# Editing a minibinder against a zinc ribbon protein

The target is a C4-type zinc ribbon domain-containing protein from Gemmatimonadota, possibly just one domain of it. Its site spans helices, strands and loops, mixing hydrophobic and charged side chains.

Target sequence: MHPQLALLLELQDLRTQYRELETEPRAEEVEEEHFNIDISQAKEDLAEKIADLEEALEPPVRRRYRRVAKSMNRVVAPVINGVCYGCFVSIPTAAARDQDPNEELQSCENCGRFIYILR

Starting minibinder, 75 residues: NDEEYIVDKLFASGQILVPAEGNQEYIDIARKWLKEAEEVLPKTGSKDYLIYLLQILRLRSEADRYEEIVKERNQ

Predicted complex (target, then binder):
């Protein structure tokens, strides 16, 4: 997997988690009581890690990340059987016959999201 | 590396759940990967333990929601 794609995937997942702790705390409060999770500590850990990941993005990747994140609800979309599940359009992807297709940092030609290829 | 294993399972689970509405196979795959991550998590000693646990629980809740939808459509 391309190192910048791994950062983008983690960054997207952590920001989703942070947002859910901010907007729907009731479900997470049940998890805190049942699994002894300190939600306040988890939010601090998320914020710190999100900041670190954003700093680790290469400047061109970070600029695209921020542009896509501003206009779309998902920055990285899965591609399954050639279909981008961010915009639901069939797209060409790089041939990956002799390598992991996620070794290259790719974007959907239709919507501009970064892509994660599932086979 | 146990932490890398968890992160890889969380990435794959999060992505396969995107198209999982109406697809029990994708739901089952996600559940399997999340269970594998949960089994490894206590062994990591990671400073990010709480983050990984919350991600596992969030994705499991998402899989539960999609499975409920599949069951309603198949009645």
């Amino acid at each position: 997997m391309h190192p910048q794609l791994a950062l983008l995937l983690e960054l997207q997942d952590l920001r989703t988690q942070y947002r859910e702790l901010e907007t729907e705390p009731r479900a997470e409060e049940v998890e805190e009581e049942h699994f002894n999770i300190d939600i306040s500590q988890a939010k601090e850990d998320l914020a710190e890690k999100i900041a670190d990941l954003e700093e680790a993005l290469e400047p061109p990747v970070r600029r695209r990340y921020r542009r896509v994140a501003k206009s779309m609800n998902r920055v990285v979309a899965p591609v399954i059987n050639g279909v981008c599940y961010g915009c639901f359009v069939s797209i060409p992807t790089a041939a990956a016959r002799d390598q992991d297709p996620n070794e290259e940092l790719q974007s959907c030609e239709n919507c501009g999201r970064f892509i994660y290829i599932l086979r | 590396n146990d932490e890398e294993y968890i992160v890889d399972k969380l990435f794959a689970s999060g992505q396969i759940l995107v198209p999982a509405e109406g697809n029990q196979e994708y739901i089952d795959i996600a559940r399997k990967w999340l269970k594998e991550a949960e089994e490894v998590l206590p062994k990591t000693g990671s400073k990010d333990y709480l983050i990984y646990l919350l991600q596992i629980l969030r994705l499991r809740s998402e899989a539960d929601r999609y499975e409920e939808i599949v069951k309603e459509r198949n009645q």

Binder helix 1 lies against target L9 and P78, while binder helix 3 runs past target Q17, I37 and L46. All structures and outcomes here are computed predictions, not measurements. Each mutant carries edits to the running best binder and is compared with it.

## L to E at positions 50 and 57

This pair of helix 3 edits is strongly disfavored by the calculation. Binder L50 originally rests against target I37 and Q41, and binder L57 against target F35. The mutant cannot be placed reliably. Carboxylates are costly to strip of water and plausibly suit these largely hydrophobic neighbors poorly.

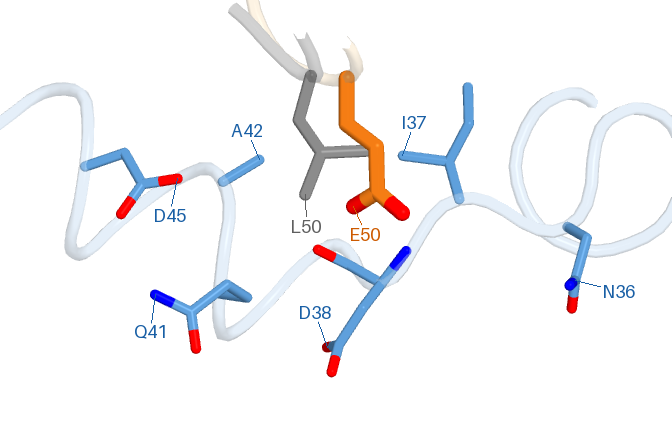
L to E at position 50, overlaid on the earlier pose near target I37 and Q41, with the old side chain gray, the new one orange and target residues blue. Here and below, any dashes link polar atoms that lie close in one sampled model; the text counts only contacts that most of the models share.

## T to S at position 44, E to R at position 72

Predicted binding is improved, and both edits enter the running best. Neither position 44 in helix 2 nor position 72 in helix 3 holds a lasting target contact, before or after, so the contacts do not explain the gain.

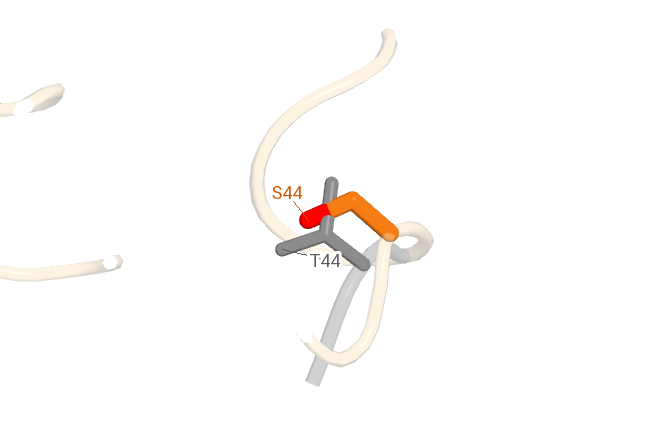
T to S at position 44, with no target residue near enough to draw.

## F to K at position 11, R to T at position 58

The modelled interface deteriorates sharply. In helix 1, binder F11 covers target M1, A6, L9 and E10; lysine gives up M1 and hydrogen-bonds to the A6 backbone. In helix 3, threonine keeps arginine's hydrogen bond to target Q17 but no longer reaches T16 or E20. Binder Q55 also loses its backbone hydrogen bond to target Q17. Either edit could be responsible.

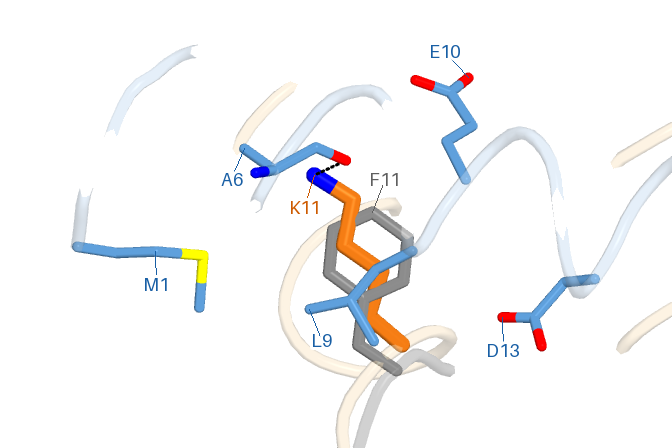
F to K at position 11, with target M1, A6, L9 and E10.

## L to Q at position 10

This single edit greatly reduces predicted binding. Both side chains only graze target D13 from helix 1, yet binder Q55 moves its hydrogen bonding from target Q17 to the D13 backbone. The leucine may support the arrangement of the binder's own helices in a way polar glutamine cannot.

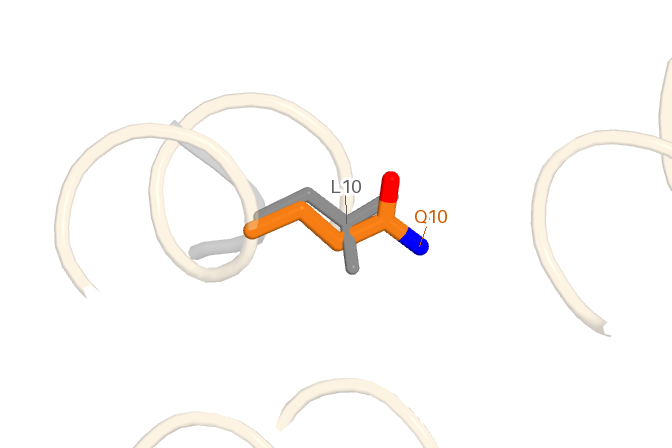
L to Q at position 10, with no target residue within drawing range.

## F to R at position 11, L to K at position 53

The calculation disfavors this mutant. Arginine retains target M1 and L9 but loses A6 and E10. In helix 3, binder L53 nestles against target F35 and I37, which lysine hardly reaches. Both edits put charge beside hydrophobic groups, a likely cost.

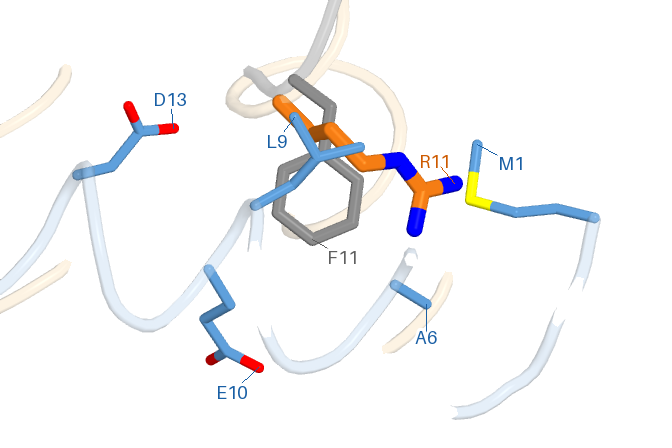
F to R at position 11, beside target M1, A6, L9 and E10.

## F to R at position 11, L to S at position 54

Predicted binding is much reduced. Here arginine keeps target M1, A6 and L9, losing E10. Serine in helix 3 trades leucine's packing against target Q17 and I37 for a hydrogen bond to E31, and binder D48, L50 and I51 also shed contacts. A small polar group seems a poor substitute for leucine's bulk, although its effect is not isolated.

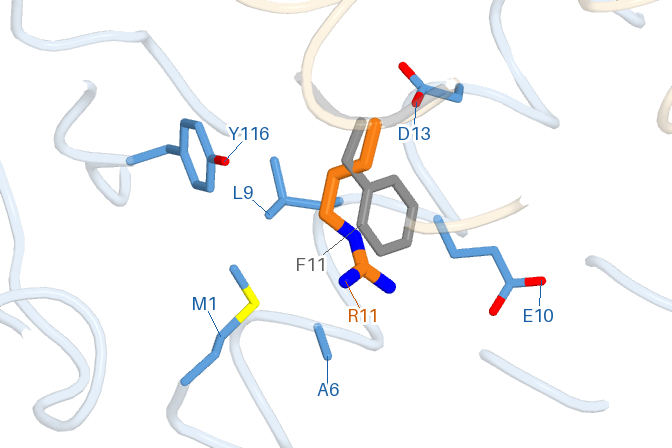
F to R at position 11, among target M1, A6, L9, E10 and Y116.

## V to Q at position 18, Q to Y at position 55

The pair is heavily disfavored by the calculation. Glutamine in helix 1 preserves valine's contacts with target R74 and P78 and adds a hydrogen bond to R74. Tyrosine in helix 3 hydrogen-bonds to target D13, while the backbone bond to target Q17 disappears. Packing against target M1, F35 and I37 thins elsewhere, which may outweigh the new bonds.

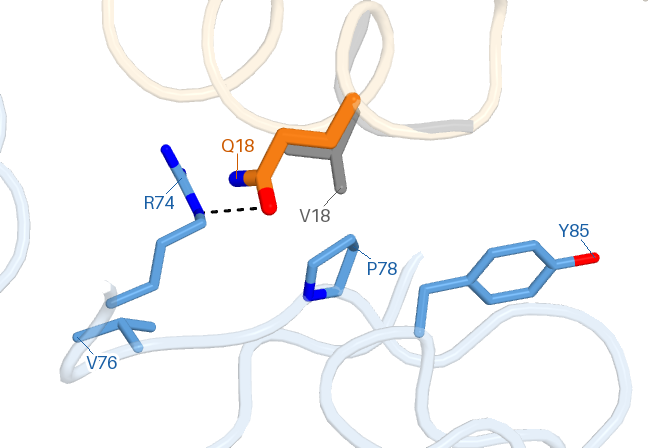
V to Q at position 18, with target R74, V76, P78 and Y85.

## I to Q at position 16, L to I at position 53

The modelled interface deteriorates severely, leaving no dependable pose. In the running best, I16 of helix 1 meets target L118, and binder L53 meets target F35 and I37. Added polarity at one position or altered branching at the other could disturb that hydrophobic fit.

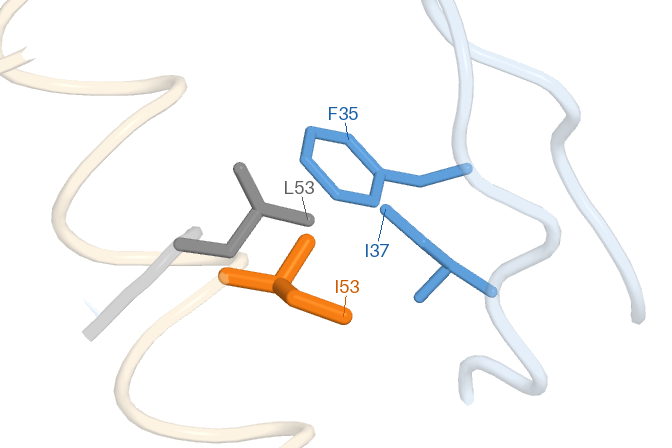
L to I at position 53, with target F35 and I37.

## Y to L at position 52, L to Y at position 57

These helix 3 edits reduce predicted binding steeply. Binder Y52 only skims target E10 and K49, whereas binder L57 lies against target E31 and F35. The mutant's placement is too uncertain to show whether the smaller residue at 52 or the bulkier one at 57 matters.

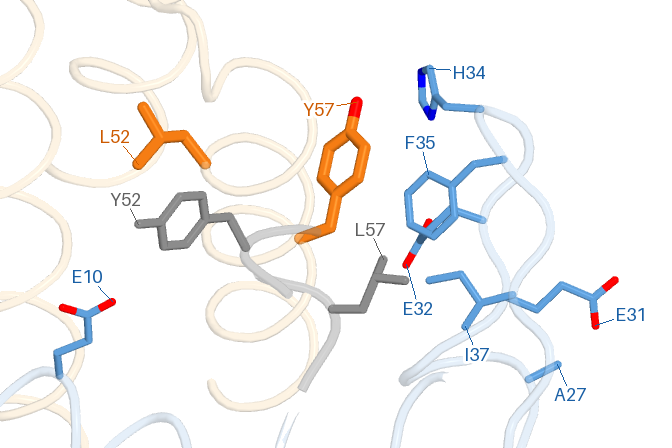
Y to L at position 52 and L to Y at position 57, with target E10, E31 and F35.

## F to A at position 11, L to Q at position 50

The calculation favors this mutant, which becomes the running best. Alanine keeps only target L9 among the ring's partners. Glutamine brushes target I37 and D38, where leucine sat against I37, Q41 and A42. Meanwhile binder V7 gains target E10, and binder Q15 gains packing and a hydrogen bond to the backbone of target V76. A smaller residue may let helix 1 settle differently, but neither edit is tested alone.

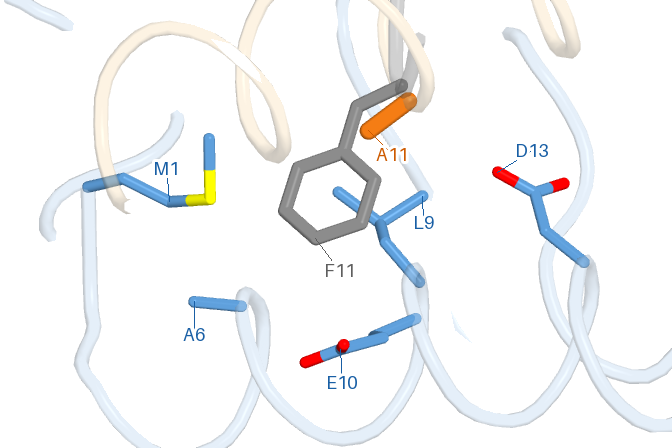
F to A at position 11, facing target M1, A6, L9 and E10.

## Q to H at position 15, I to L at position 16

With these helix 1 edits, predicted binding is reduced. Histidine retains glutamine's contacts with target L9, V76, P78 and Y116 and adds Q12, but hydrogen-bonds to R74 instead of the V76 backbone. Leucine scarcely reaches target L118, and binder V18 loses target R74. Side-chain shape appears to matter even when the chemistry is similar.

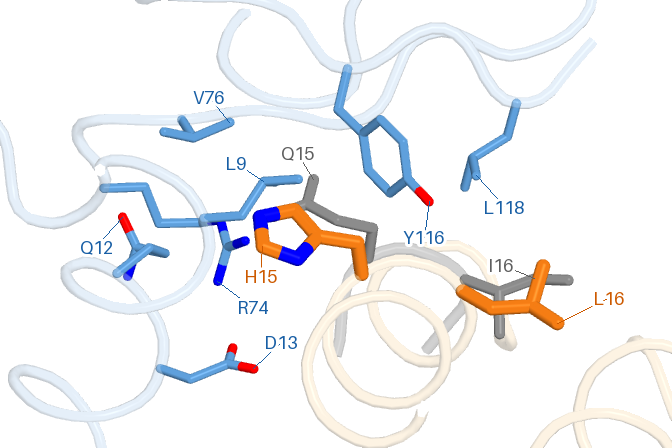
Q to H at position 15 and I to L at position 16, with target L9, R74, V76 and L118.

## V to I at position 18, L to E at position 57

The modelled interface deteriorates markedly. Isoleucine still meets target R74 and P78, and glutamate still meets target F35, but binder Q15 loses its hold on target V76. A carboxylate against an aromatic ring is a plausible liability, consistent with the earlier glutamate here, though the larger residue at 18 may contribute.

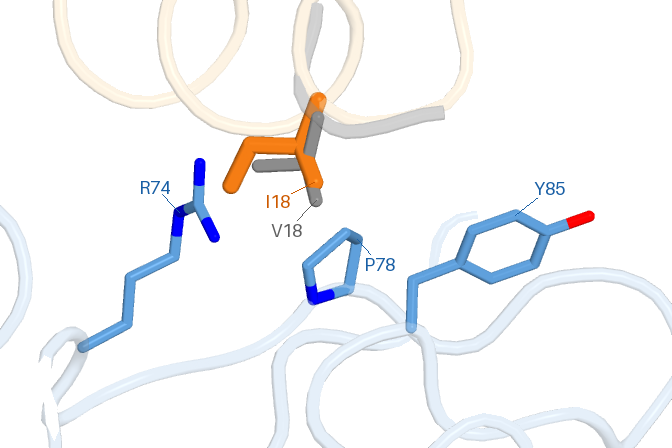
V to I at position 18, near target R74, P78 and Y85.

## G to D at position 14, R to T at position 58

Predicted binding is essentially unchanged, and the running best stays. Where glycine in helix 1 only grazes target R74, aspartate forms a salt bridge, but also approaches the like charge of target D13. Threonine keeps the hydrogen bond to target Q17 without arginine's packing, and binder L54 gains target I39. Gains and losses may cancel.

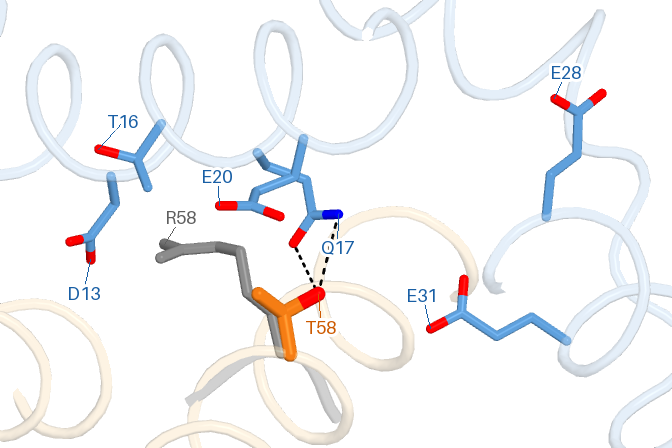
R to T at position 58, with target T16, Q17 and E20.

## I to R at position 51

This helix 3 edit is disfavored by the calculation. Isoleucine sits against target D45 and L46; arginine leaves both and just reaches target E10 as the binder shifts. The new pose brings binder E4 and D8 near target E103 and D100, respectively, pairing like charges. The compact hydrophobic residue probably helps hold the binder in register.

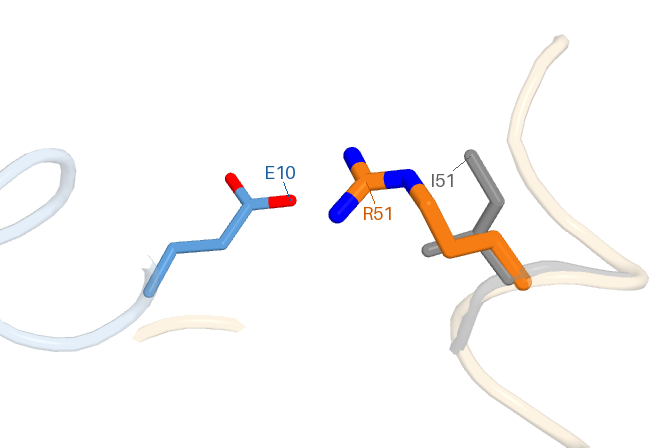
I to R at position 51 near target E10, with the old binder overlaid on the new pose.

## L to A at position 10, Q to R at position 15

Predicted binding is drastically reduced, and no trustworthy pose emerges. Binder L10 has only a marginal contact with target D13, but alanine may remove internal support, as suspected for glutamine. Arginine may also fit poorly where binder Q15 lies among target L9, V76, P78 and Y116.

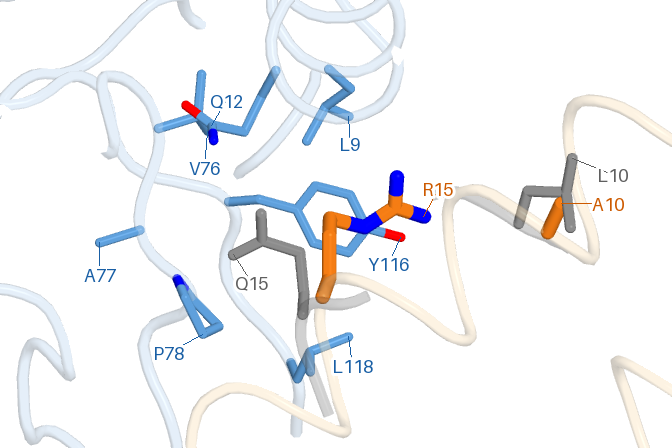
L to A at position 10 and Q to R at position 15, with target L9, V76, P78 and Y116.

## L to I at position 54

The modelled interface deteriorates with this edit alone. Both isomers contact target Q17 and I37, but binder Q55 and R58 lose their hydrogen bonds to Q17, even as R58 gains a salt bridge with target E20. Branching closer to the backbone may nudge these helix 3 neighbors out of alignment.

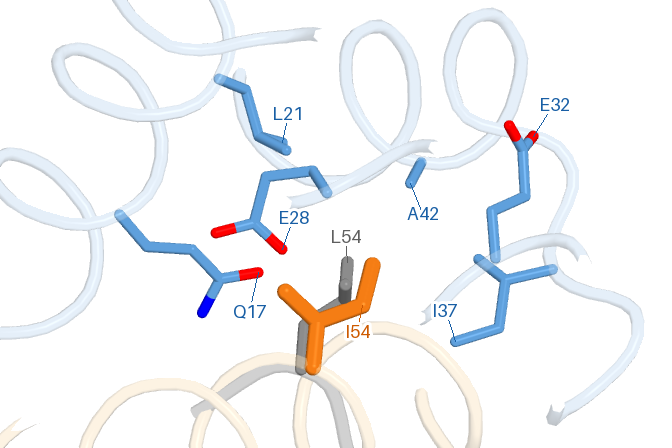
L to I at position 54, with target Q17, L21 and I37.

## L to V at position 54, L to F at position 57

The calculation disfavors the combination. Valine keeps target Q17 and exchanges I37 for E31 and F35, while phenylalanine extends beyond target F35 to V30 and H34. Binder R58 gains salt bridges, but binder I51 loses target D45 and binder L53 loses target I37. The new contacts apparently fail to replace the original fit.

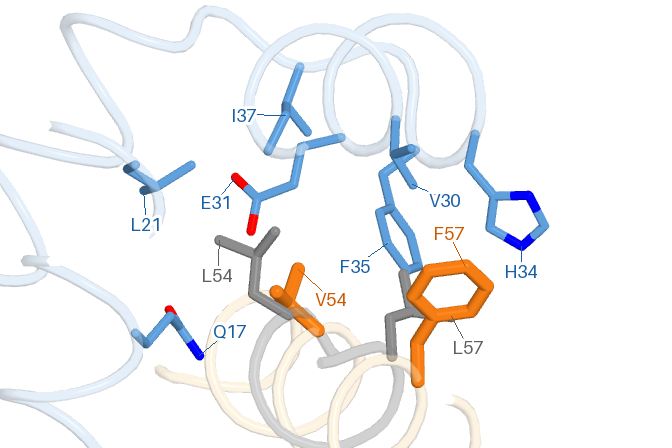
L to V at position 54 and L to F at position 57, with target Q17, V30, H34, F35 and I37.

## G to S at position 14

The modelled interface improves, and the edit is kept. Glycine's faint contact with target R74 gives way to a hydrogen bond from serine to target D13. Binder Q55 gains target L14, although binder Q15 releases target V76 and binder V18 releases target R74. A neutral hydroxyl can pair with the carboxylate without aspartate's repulsion, which likely explains the benefit.

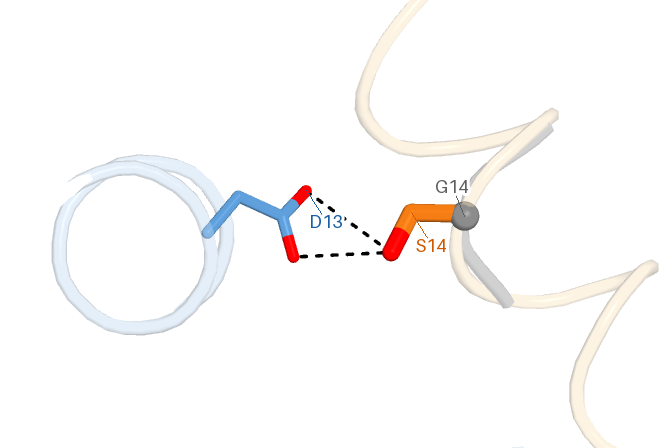
G to S at position 14, with target D13.

## The overall best and what this target wants

The overall best carries T to S at position 44, E to R at position 72, F to A at position 11, L to Q at position 50 and G to S at position 14. Its predicted binding is greatly improved over the start, and its interface is modelled with confidence.

Final sequence: NDEEYIVDKLAASSQILVPAEGNQEYIDIARKWLKEAEEVLPKSGSKDYQIYLLQILRLRSEADRYEEIVKRRNQ

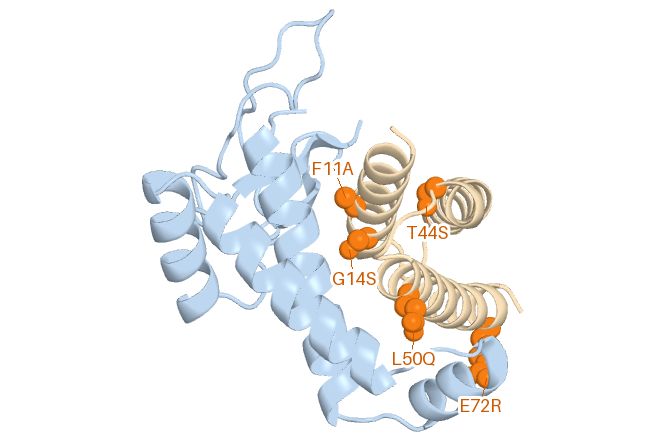
The final complex, with the target pale blue, the binder pale orange and side chains that differ from the start as orange spheres.

In binder helix 1, the predictions favor a small, neutral hydrogen-bond donor at 14 for target D13. Alanine suffices at 11 against target L9. Glutamine at 15, isoleucine at 16 and valine at 18 cover the surface around target P78, Y116 and L118. Binder P19 and Y26 meet target I80, and binder D48 forms a salt bridge with target K49, though none of these is varied.

In helix 3, the predictions favor isoleucine at 51 for target D45 and L46, and leucines at 53, 54 and 57 for target F35 and I37. Binder Q55 and R58 supply hydrogen bonds to target Q17. Position 50 accepts glutamine, which in the final model bonds to the backbone of target D38.

The calculations argue against charge at binder positions 11, 51, 53 and 57, and against replacing binder L10 or L54, with the clearest evidence from the single edits at 10, 51 and 54. An added hydrogen bond or salt bridge often brings no predicted gain when established packing is lost alongside it.